Interviewer: A leucine on a target helix sits in the middle of this site, touched by both antibody chains. The target is a GIY-YIG nuclease superfamily protein from Bacteroidota, and the binder is an Fv, numbered sequentially along each chain.

Target: MFTVYILYSHKFNQIYIGYTSDLPNRFLSHNELATKGHTIKYRPWVIAYTEEYQSKTEAIKRENYLKSTQGRKFARDIIQEKFDSPDG

Starting binder: VH: QVQLVQSGAEVKKPGSSVKVSCKASGYSFTNDVFSWVRQAPGQGLEYLGYILADVGLANYNDKFKGRVTITADKSTSTAYMELSSLRSEDTAVYYCARTIVLLTGNVIEVWGQGTMVTVSS VL: DVVMTQSPLSLPVTLGQPASISCRSSQSLVDEDGGISLYWFQQRPGQSPRRLIYKVSELDSGVPDRFSGSGSGTDFTLKISRVEAEDVGVYYCMQRKQSPRTFGQGTKLEIK

The predicted pose of the binder on its target:
């Protein structure tokens, strides 16, 4: 089983989209273990959204969609709904 | 102050089940990873599995295939591990551990006191 | 499963002297993101385990700087520069790169 996920960084207003077969472990890696790549600059991360797929191919296809312009708008809409209006 | 308090010792017969609880305090029970580890008498440490509590997604050590279930209840800040079809070799101290991502970006790990589960006929 | 092999399994040390514990993994612990999924745990007599070092060499909060970790790939070392009485216990390495997470056999440190 594969999980497609969206991480959100409240501190930096950043999103990250990925997929994994082991989300608990991967989540901790993004926040602690990784030494290279995009996610280390914007720690800490929280889980904003997840979707489950039985097939790796379907998970990759969904991940690719979410990384598109249309998909990132969807991701931002989810984040706004889950974490309240940014109006201060 | 982060604390994990586990349920008390249990004595079980072969073939039965045990459910150990692990109650968390101190920080929000969200985006935390709860892990379960056991230690047979005089032996080393062995992972059973873990759960991302906010999402309810768990991963298990295949060695225990079908016998272990890990759950979390956000309303009570409590994680659970249930082991079924108990055998004498399941006699061990069962620990829960909580890995917490702080808003500062620091990651801390806290362990419960352990729960002795004895399986004997 | 990734096999973690520690040596020595028993380590008697004189107070104030250094100690060194070796851990070898059956495969590389380097992730695609460059991280190395190697951890060290301490279990004092009668207590729960405690995370001591994460990411090979990073000390966890509250861990004295006389502890250090090093290594790469498959070979890792935990060092204590000057052993104190409170360091008595069993030390475990652990990998988190591949499910299931696995521990080494443990190294029992004793004051002689």
């Amino acid at each position: 089983m594969f999980t497609v996920y969206i991480l959100y960084s409240h501190k930096f207003n950043q999103i990250y989209i990925g997929y994994t077969s082991d989300l608990p472990n991967r989540f901790l890696s993004h926040n602690e273990l990784a030494t290279k790549g995009h996610t280390i600059k914007y720690r800490p991360w929280v889980i904003a959204y997840t979707e489950e797929y039985q097939s790796k191919t379907e998970a990759i296809k969904r991940e690719n969609y979410l990384k598109s312009t249309q998909g990132r708008k969807f991701a931002r809409d989810i984040i706004q709904e889950k974490f309240d209006s940014p109006d201060g | 102050q982060v604390q994990l308090v586990q349920s008390g010792a249990e004595v079980k017969k072969p073939g039965s089940s045990v459910k150990v609880s692990c109650k968390a305090s101190g920080y929000s029970f969200t985006n935390d990873v709860f892990s379960w580890v056991r230690q047979a008498p005089g032996q080393g440490l062995e992972y059973l599995g873990y759960i991302l509590a906010d999402v309810g997604l768990a991963n298990y050590n295949d060695k225990f295939k079908g016998r272990v279930t890990i759950t979390a209840d956000k309303s009570t800040s409590t994680a659970y591990m249930e082991l079924s079809s108990l055998r004498s070799e399941d006699t061990a101290v069962y620990y829960c551990a909580r890995t917490i991502v702080l808003l500062t970006g620091n990651v801390i790990e806290v362990w419960g006191q352990g729960t002795m589960v004895t399986v004997s006929s | 499963d990734v096999v973690m092999t520690q040596s020595p399994l028993s380590l008697p040390v004189t107070l104030g002297q250094p100690a060194s514990i070796s851990c070898r993994s059956s495969q590389s612990l380097v992730d695609e993101d460059g991280g190395i999924s190697l951890y060290w745990f301490q279990q004092r007599p009668g207590q729960s385990p405690r995370r001591l070092i994460y990411k090979v060499s990073e000390l966890d909060s509250g861990v004295p700087d006389r502890f250090s970790g090093s290594g790469s790939g498959t070979d890792f070392t935990l060092k204590i520069s000057r052993v104190e009485a409170e360091d008595v216990g069993v030390y475990y390495c652990m990998q988190r790169k591949q499910s299931p997470r696995t521990f080494g056999q443990g190294t029992k440190l004793e004051i002689k």

What kind of evidence do we have?

Designer: The structures and binding outcomes are all computational estimates, and none is measured. Each candidate is compared with the reference, the best design so far.

Interviewer: What does heavy Y50Q do to affinity?

Designer: It lowers predicted affinity sharply. In CDR-H2, the tyrosine hydrogen-bonds to target D22 and rests against D22 and P24. The variant cannot be placed reliably, so I can only infer that glutamine fails to replace the ring's packing.

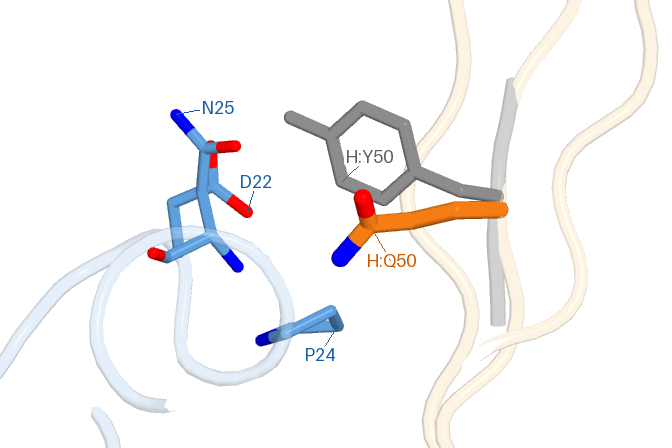
Heavy Y50Q, laid onto the reference pose near target D22, P24 and N25, with the old side chain gray, the new orange and target residues blue. Throughout, dashed lines are the polar contacts of just the one model drawn; the text goes by what most predictions agree on, which may be fewer bonds.

Interviewer: Does heavy D54E bind more tightly than the reference?

Designer: Yes, it is predicted to. This CDR-H2 aspartate only grazes target K82. Glutamate, one carbon longer, forms a salt bridge with K82 and meets target I47, so reach probably explains the gain, although heavy V55 loses its I47 contact. This becomes the reference.

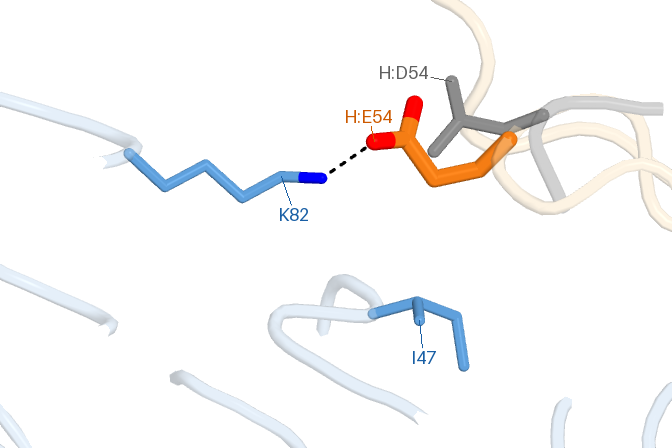
Heavy D54E with target I47 and K82.

Interviewer: Does heavy V107G favor or disfavor binding?

Designer: It disfavors binding in the model. The CDR-H3 valine lies against target N31 and E32, whereas glycine, lacking a side chain, hardly reaches E32. Lost packing is the likely cost.

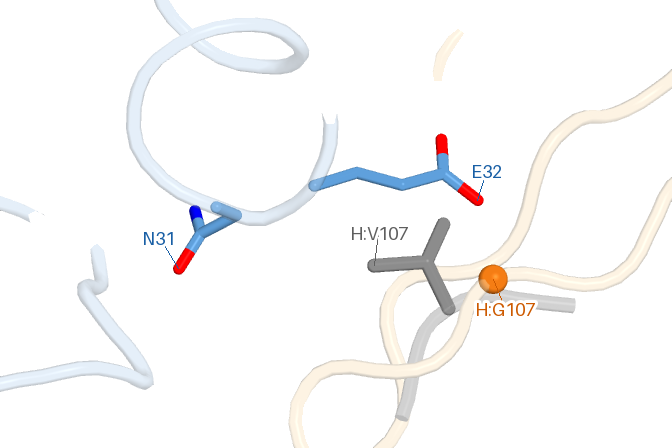
Heavy V107G with target N31 and E32.

Interviewer: Would heavy T99H, heavy G105N and light R101Q together compromise the hold?

Designer: Unlikely; the predicted hold is about the same. In CDR-H3, histidine keeps the contact with target L28, that central leucine, and asparagine picks up target R43. In CDR-L3, glutamine gives up a hydrogen bond to target N25. These effects may cancel, and the reference stays.

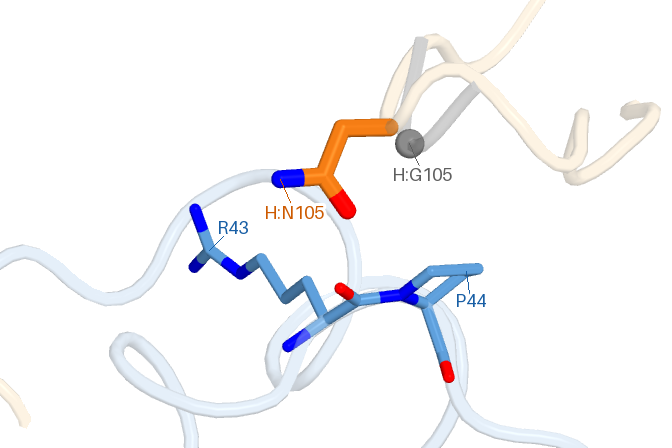
Heavy G105N with target R43 and P44.

Interviewer: Does light G35Q make a better or worse binder?

Designer: Neither; computed binding is comparable. Where glycine makes little contact, glutamine lies along target L33, A34 and T35 and hydrogen-bonds to T35. Its CDR-L1 neighbors lose backbone hydrogen bonds to target T35 and K36, perhaps offsetting that. The edit is left out.

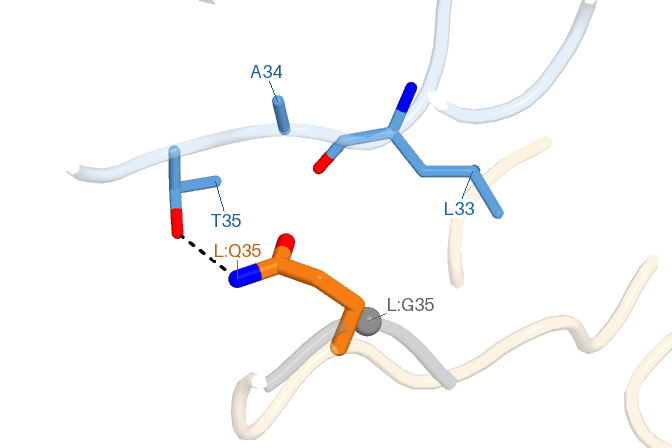
Light G35Q with target L33, A34 and T35.

Interviewer: What do heavy V101L, heavy L103W and light D33R do to affinity?

Designer: They greatly lower predicted affinity. Light D33 forms a salt bridge with target R26, and arginine puts a like charge there instead, though it hydrogen-bonds to target Y16. Heavy position 101 trades target F27 for P44, while position 103 stays peripheral. Repulsion is a plausible cause, but no edit is isolated.

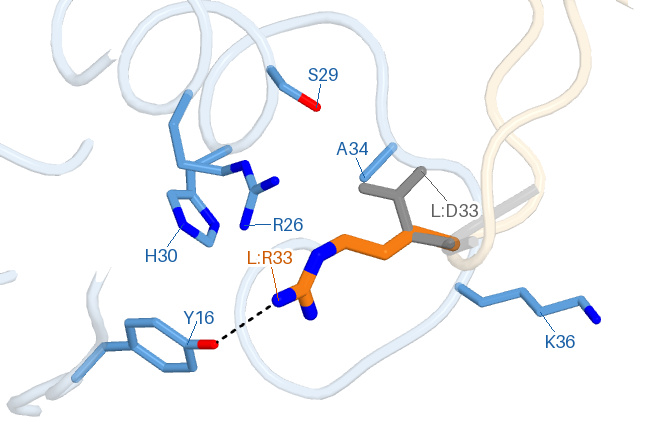
Light D33R with target Y16, R26, A34 and K36.

Interviewer: Does the heavy L102Y candidate bind more tightly?

Designer: No, about as tightly, by prediction. Either side chain at this CDR-H3 position merely brushes target P44, so the ring seems to have little to engage. The reference keeps leucine.

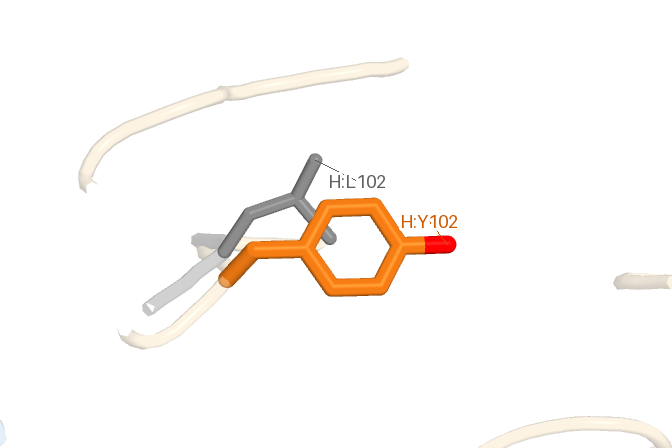
Heavy L102Y, with no target residue close enough to draw.

Interviewer: Is heavy G105L favorable or unfavorable?

Designer: Unfavorable for modelled binding. Glycine skims target N31 and P44, while leucine settles against target R43. The contacts don't explain the loss, since asparagine also reaches R43 in the earlier, neutral combination.

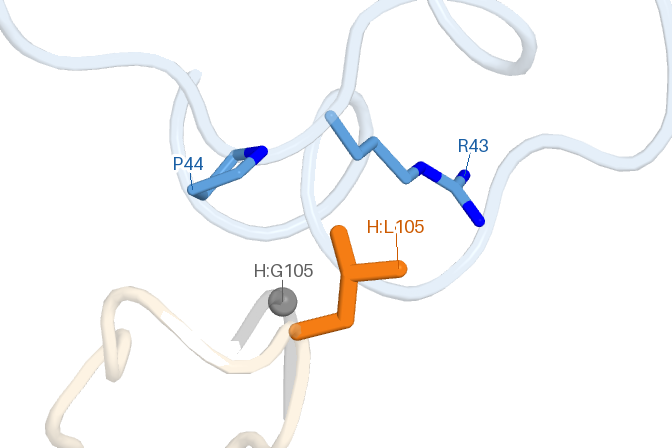
Heavy G105L with target R43 and P44.

Interviewer: Would light E32Y weaken the hold?

Designer: Probably not; it is expected to stay level. The CDR-L1 glutamate scarcely meets target K36, and tyrosine adds a hydrogen bond to target R26. Such bonds compete with water, which may be why this one earns nothing. The edit is not kept.

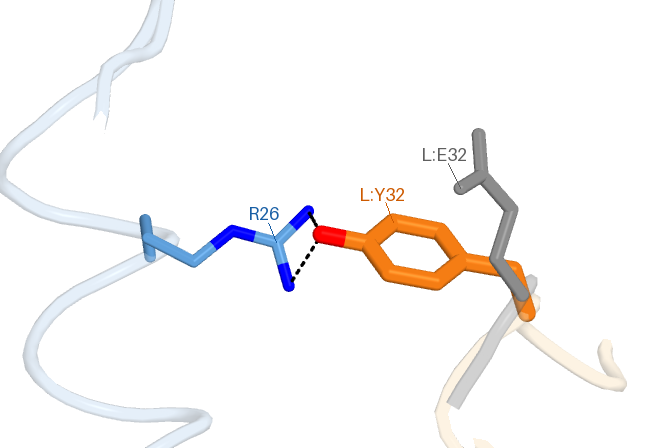
Light E32Y with target R26.

Interviewer: Is the binder better or worse with heavy V107H?

Designer: Far worse, as predicted. No dependable pose emerges to compare with valine's contacts at target N31 and E32. Since glycine also loses, I infer that this spot needs a side chain, but a compact one.

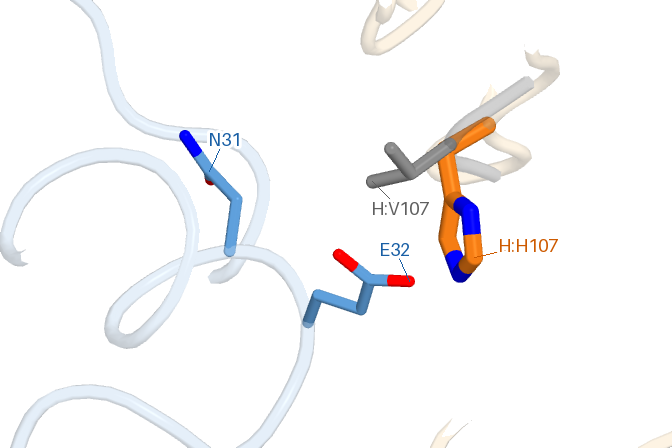
Heavy V107H with target N31 and E32.

Interviewer: How does light R101W affect affinity?

Designer: It raises predicted affinity. Tryptophan preserves arginine's hydrogen bond to target N25 and adds packing against N25 and L28. An indole offers both a donor and a broad nonpolar face, which appears to suit an asparagine beside a leucine. This candidate is the new reference.

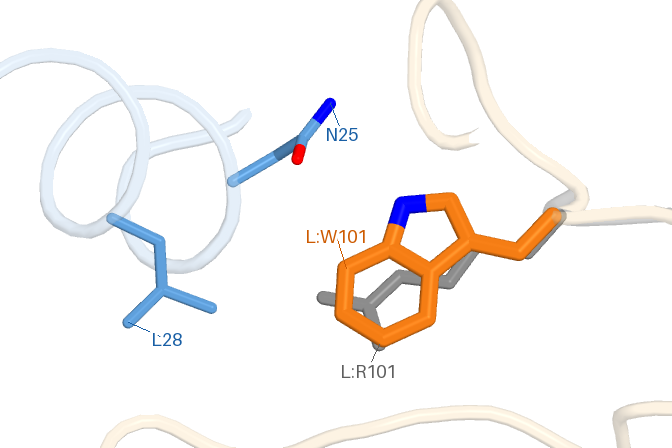
Light R101W with target N25 and L28.

Interviewer: Does heavy V33L bind more tightly than that?

Designer: No, much less tightly in the prediction. The CDR-H1 valine touches both target P24 and L28, but leucine keeps only P24. The longer, differently branched side chain probably fits this face of the helix poorly.

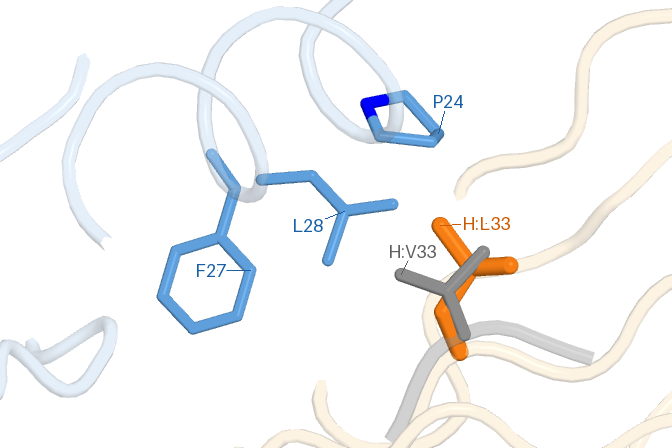
Heavy V33L with target P24, F27 and L28.

Interviewer: Do heavy L57I, heavy T99N and light E58D favor or disfavor binding?

Designer: Together they favor computed binding. Heavy position 57 keeps target L23 and exchanges T3 and E52 for T50. Heavy N99 meets target L28 as threonine does, and light position 58 has no stable contact either way. Repacking against the strands may help, but no single edit can take credit. All three enter the reference.

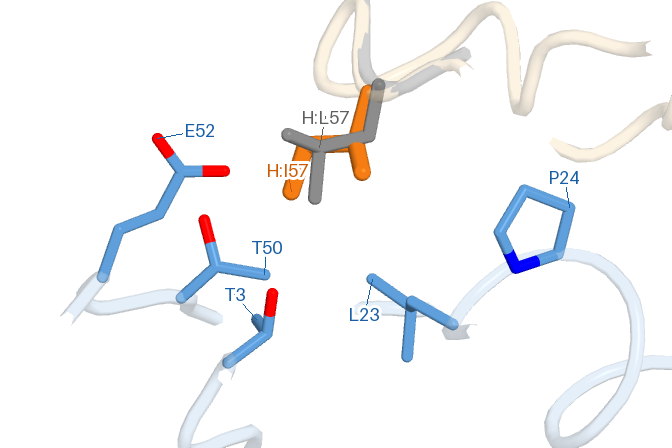
Heavy L57I with target T3, L23, P24, T50 and E52.

Interviewer: Would heavy L102Y, light D33W and light R96E compromise the hold?

Designer: Yes, the predicted hold suffers badly. Tryptophan keeps backbone hydrogen bonds to target T35 and K36 but replaces the R26 salt bridge with packing. Light E96 retains the backbone bond to target N25 despite its reversed charge. Heavy L102Y is neutral alone on an earlier reference, so suspicion falls on the light edits.

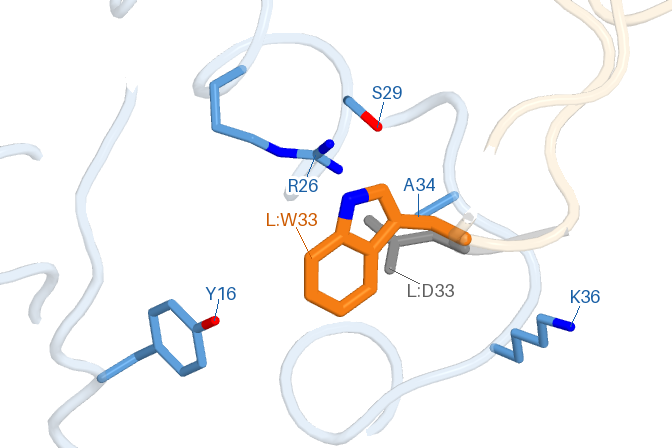
Light D33W with target Y16, R26, A34 and K36.

Interviewer: Do heavy N31V, V33Y and I51M give a better or worse binder?

Designer: A far worse one, according to the model. Heavy position 31 loses target V46 and its hydrogen bond to the I47 backbone, which valine's side chain cannot make. Tyrosine keeps target L28 but loses P24, and methionine gives up a faint P24 contact. The damage may be shared.

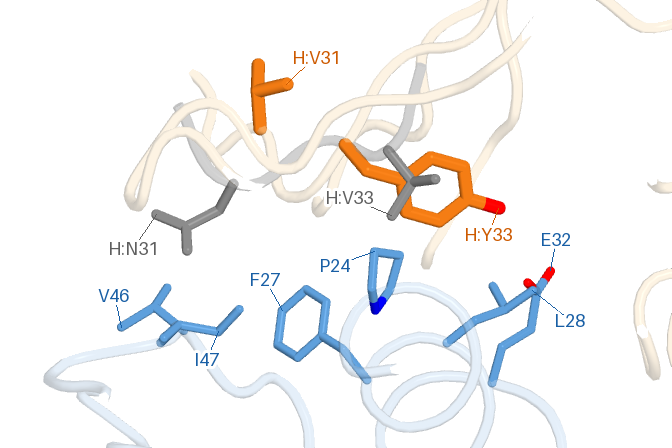
Heavy V33Y and N31V with target P24, L28, V46 and I47.

Interviewer: What happens to affinity with heavy V33A, light R96E and light S99I?

Designer: Predicted affinity falls steeply. In the reference, heavy V33 spans target P24 and L28, light R96 makes a backbone hydrogen bond with target N25, and light S99 just reaches target D22. The variant's placement is too uncertain to show new contacts. Alanine may be too small, but the light edits could also be responsible.

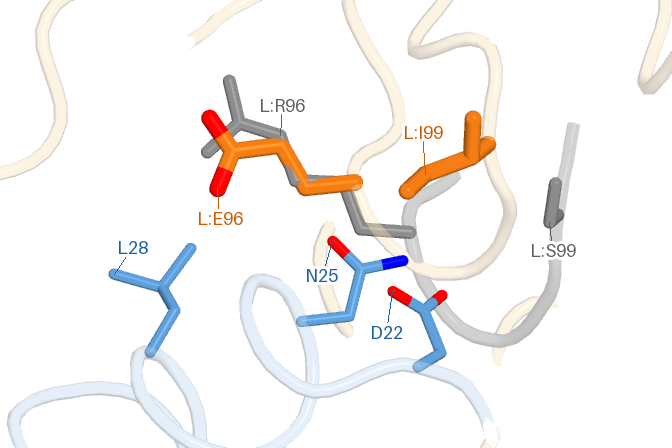
Light R96E and S99I with target D22, N25 and L28.

Interviewer: Which design is best overall?

Designer: The one carrying heavy D54E, L57I and T99N with light E58D and R101W. Its predicted binding is far better than the start's, and its interface is modelled with confidence.

Final binder: VH: QVQLVQSGAEVKKPGSSVKVSCKASGYSFTNDVFSWVRQAPGQGLEYLGYILAEVGIANYNDKFKGRVTITADKSTSTAYMELSSLRSEDTAVYYCARNIVLLTGNVIEVWGQGTMVTVSS VL: DVVMTQSPLSLPVTLGQPASISCRSSQSLVDEDGGISLYWFQQRPGQSPRRLIYKVSDLDSGVPDRFSGSGSGTDFTLKISRVEAEDVGVYYCMQRKQSPWTFGQGTKLEIK

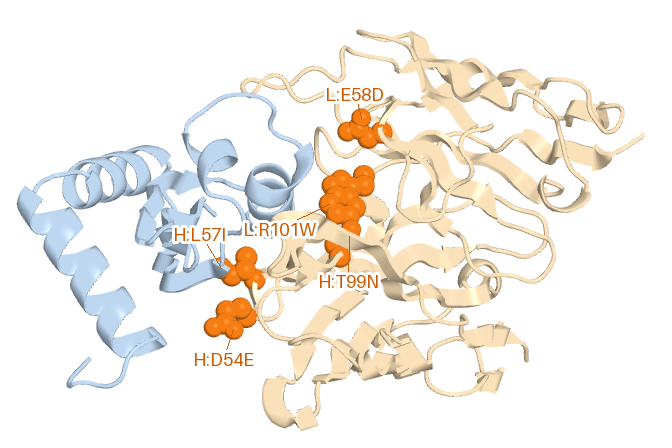
The final complex, with the target pale blue, the binder pale orange and side chains that differ from the start as orange spheres.

Interviewer: What does this target want from a binder?

Designer: The predictions favor a close fit along the target helix. That means compact valines at heavy 33, against P24 and L28, and heavy 107, against N31 and E32. They also favor aromatics that can hydrogen-bond: heavy Y50 at target D22, and light W101 at target N25 and L28. Heavy L52, never varied, adds nonpolar packing alongside heavy I57 and V101.

Around that core, they favor acidic side chains that reach the target's basic ones, heavy E54 to K82 and probably light D33 to R26. Heavy N31's bond to the target backbone also looks worth keeping, though the evidence for it and for light D33 comes from combined edits. Avoid resizing the valines at heavy 33 and 107, removing the ring at heavy 50 or placing leucine at heavy 105, and don't assume that an extra contact at the rim improves predicted binding.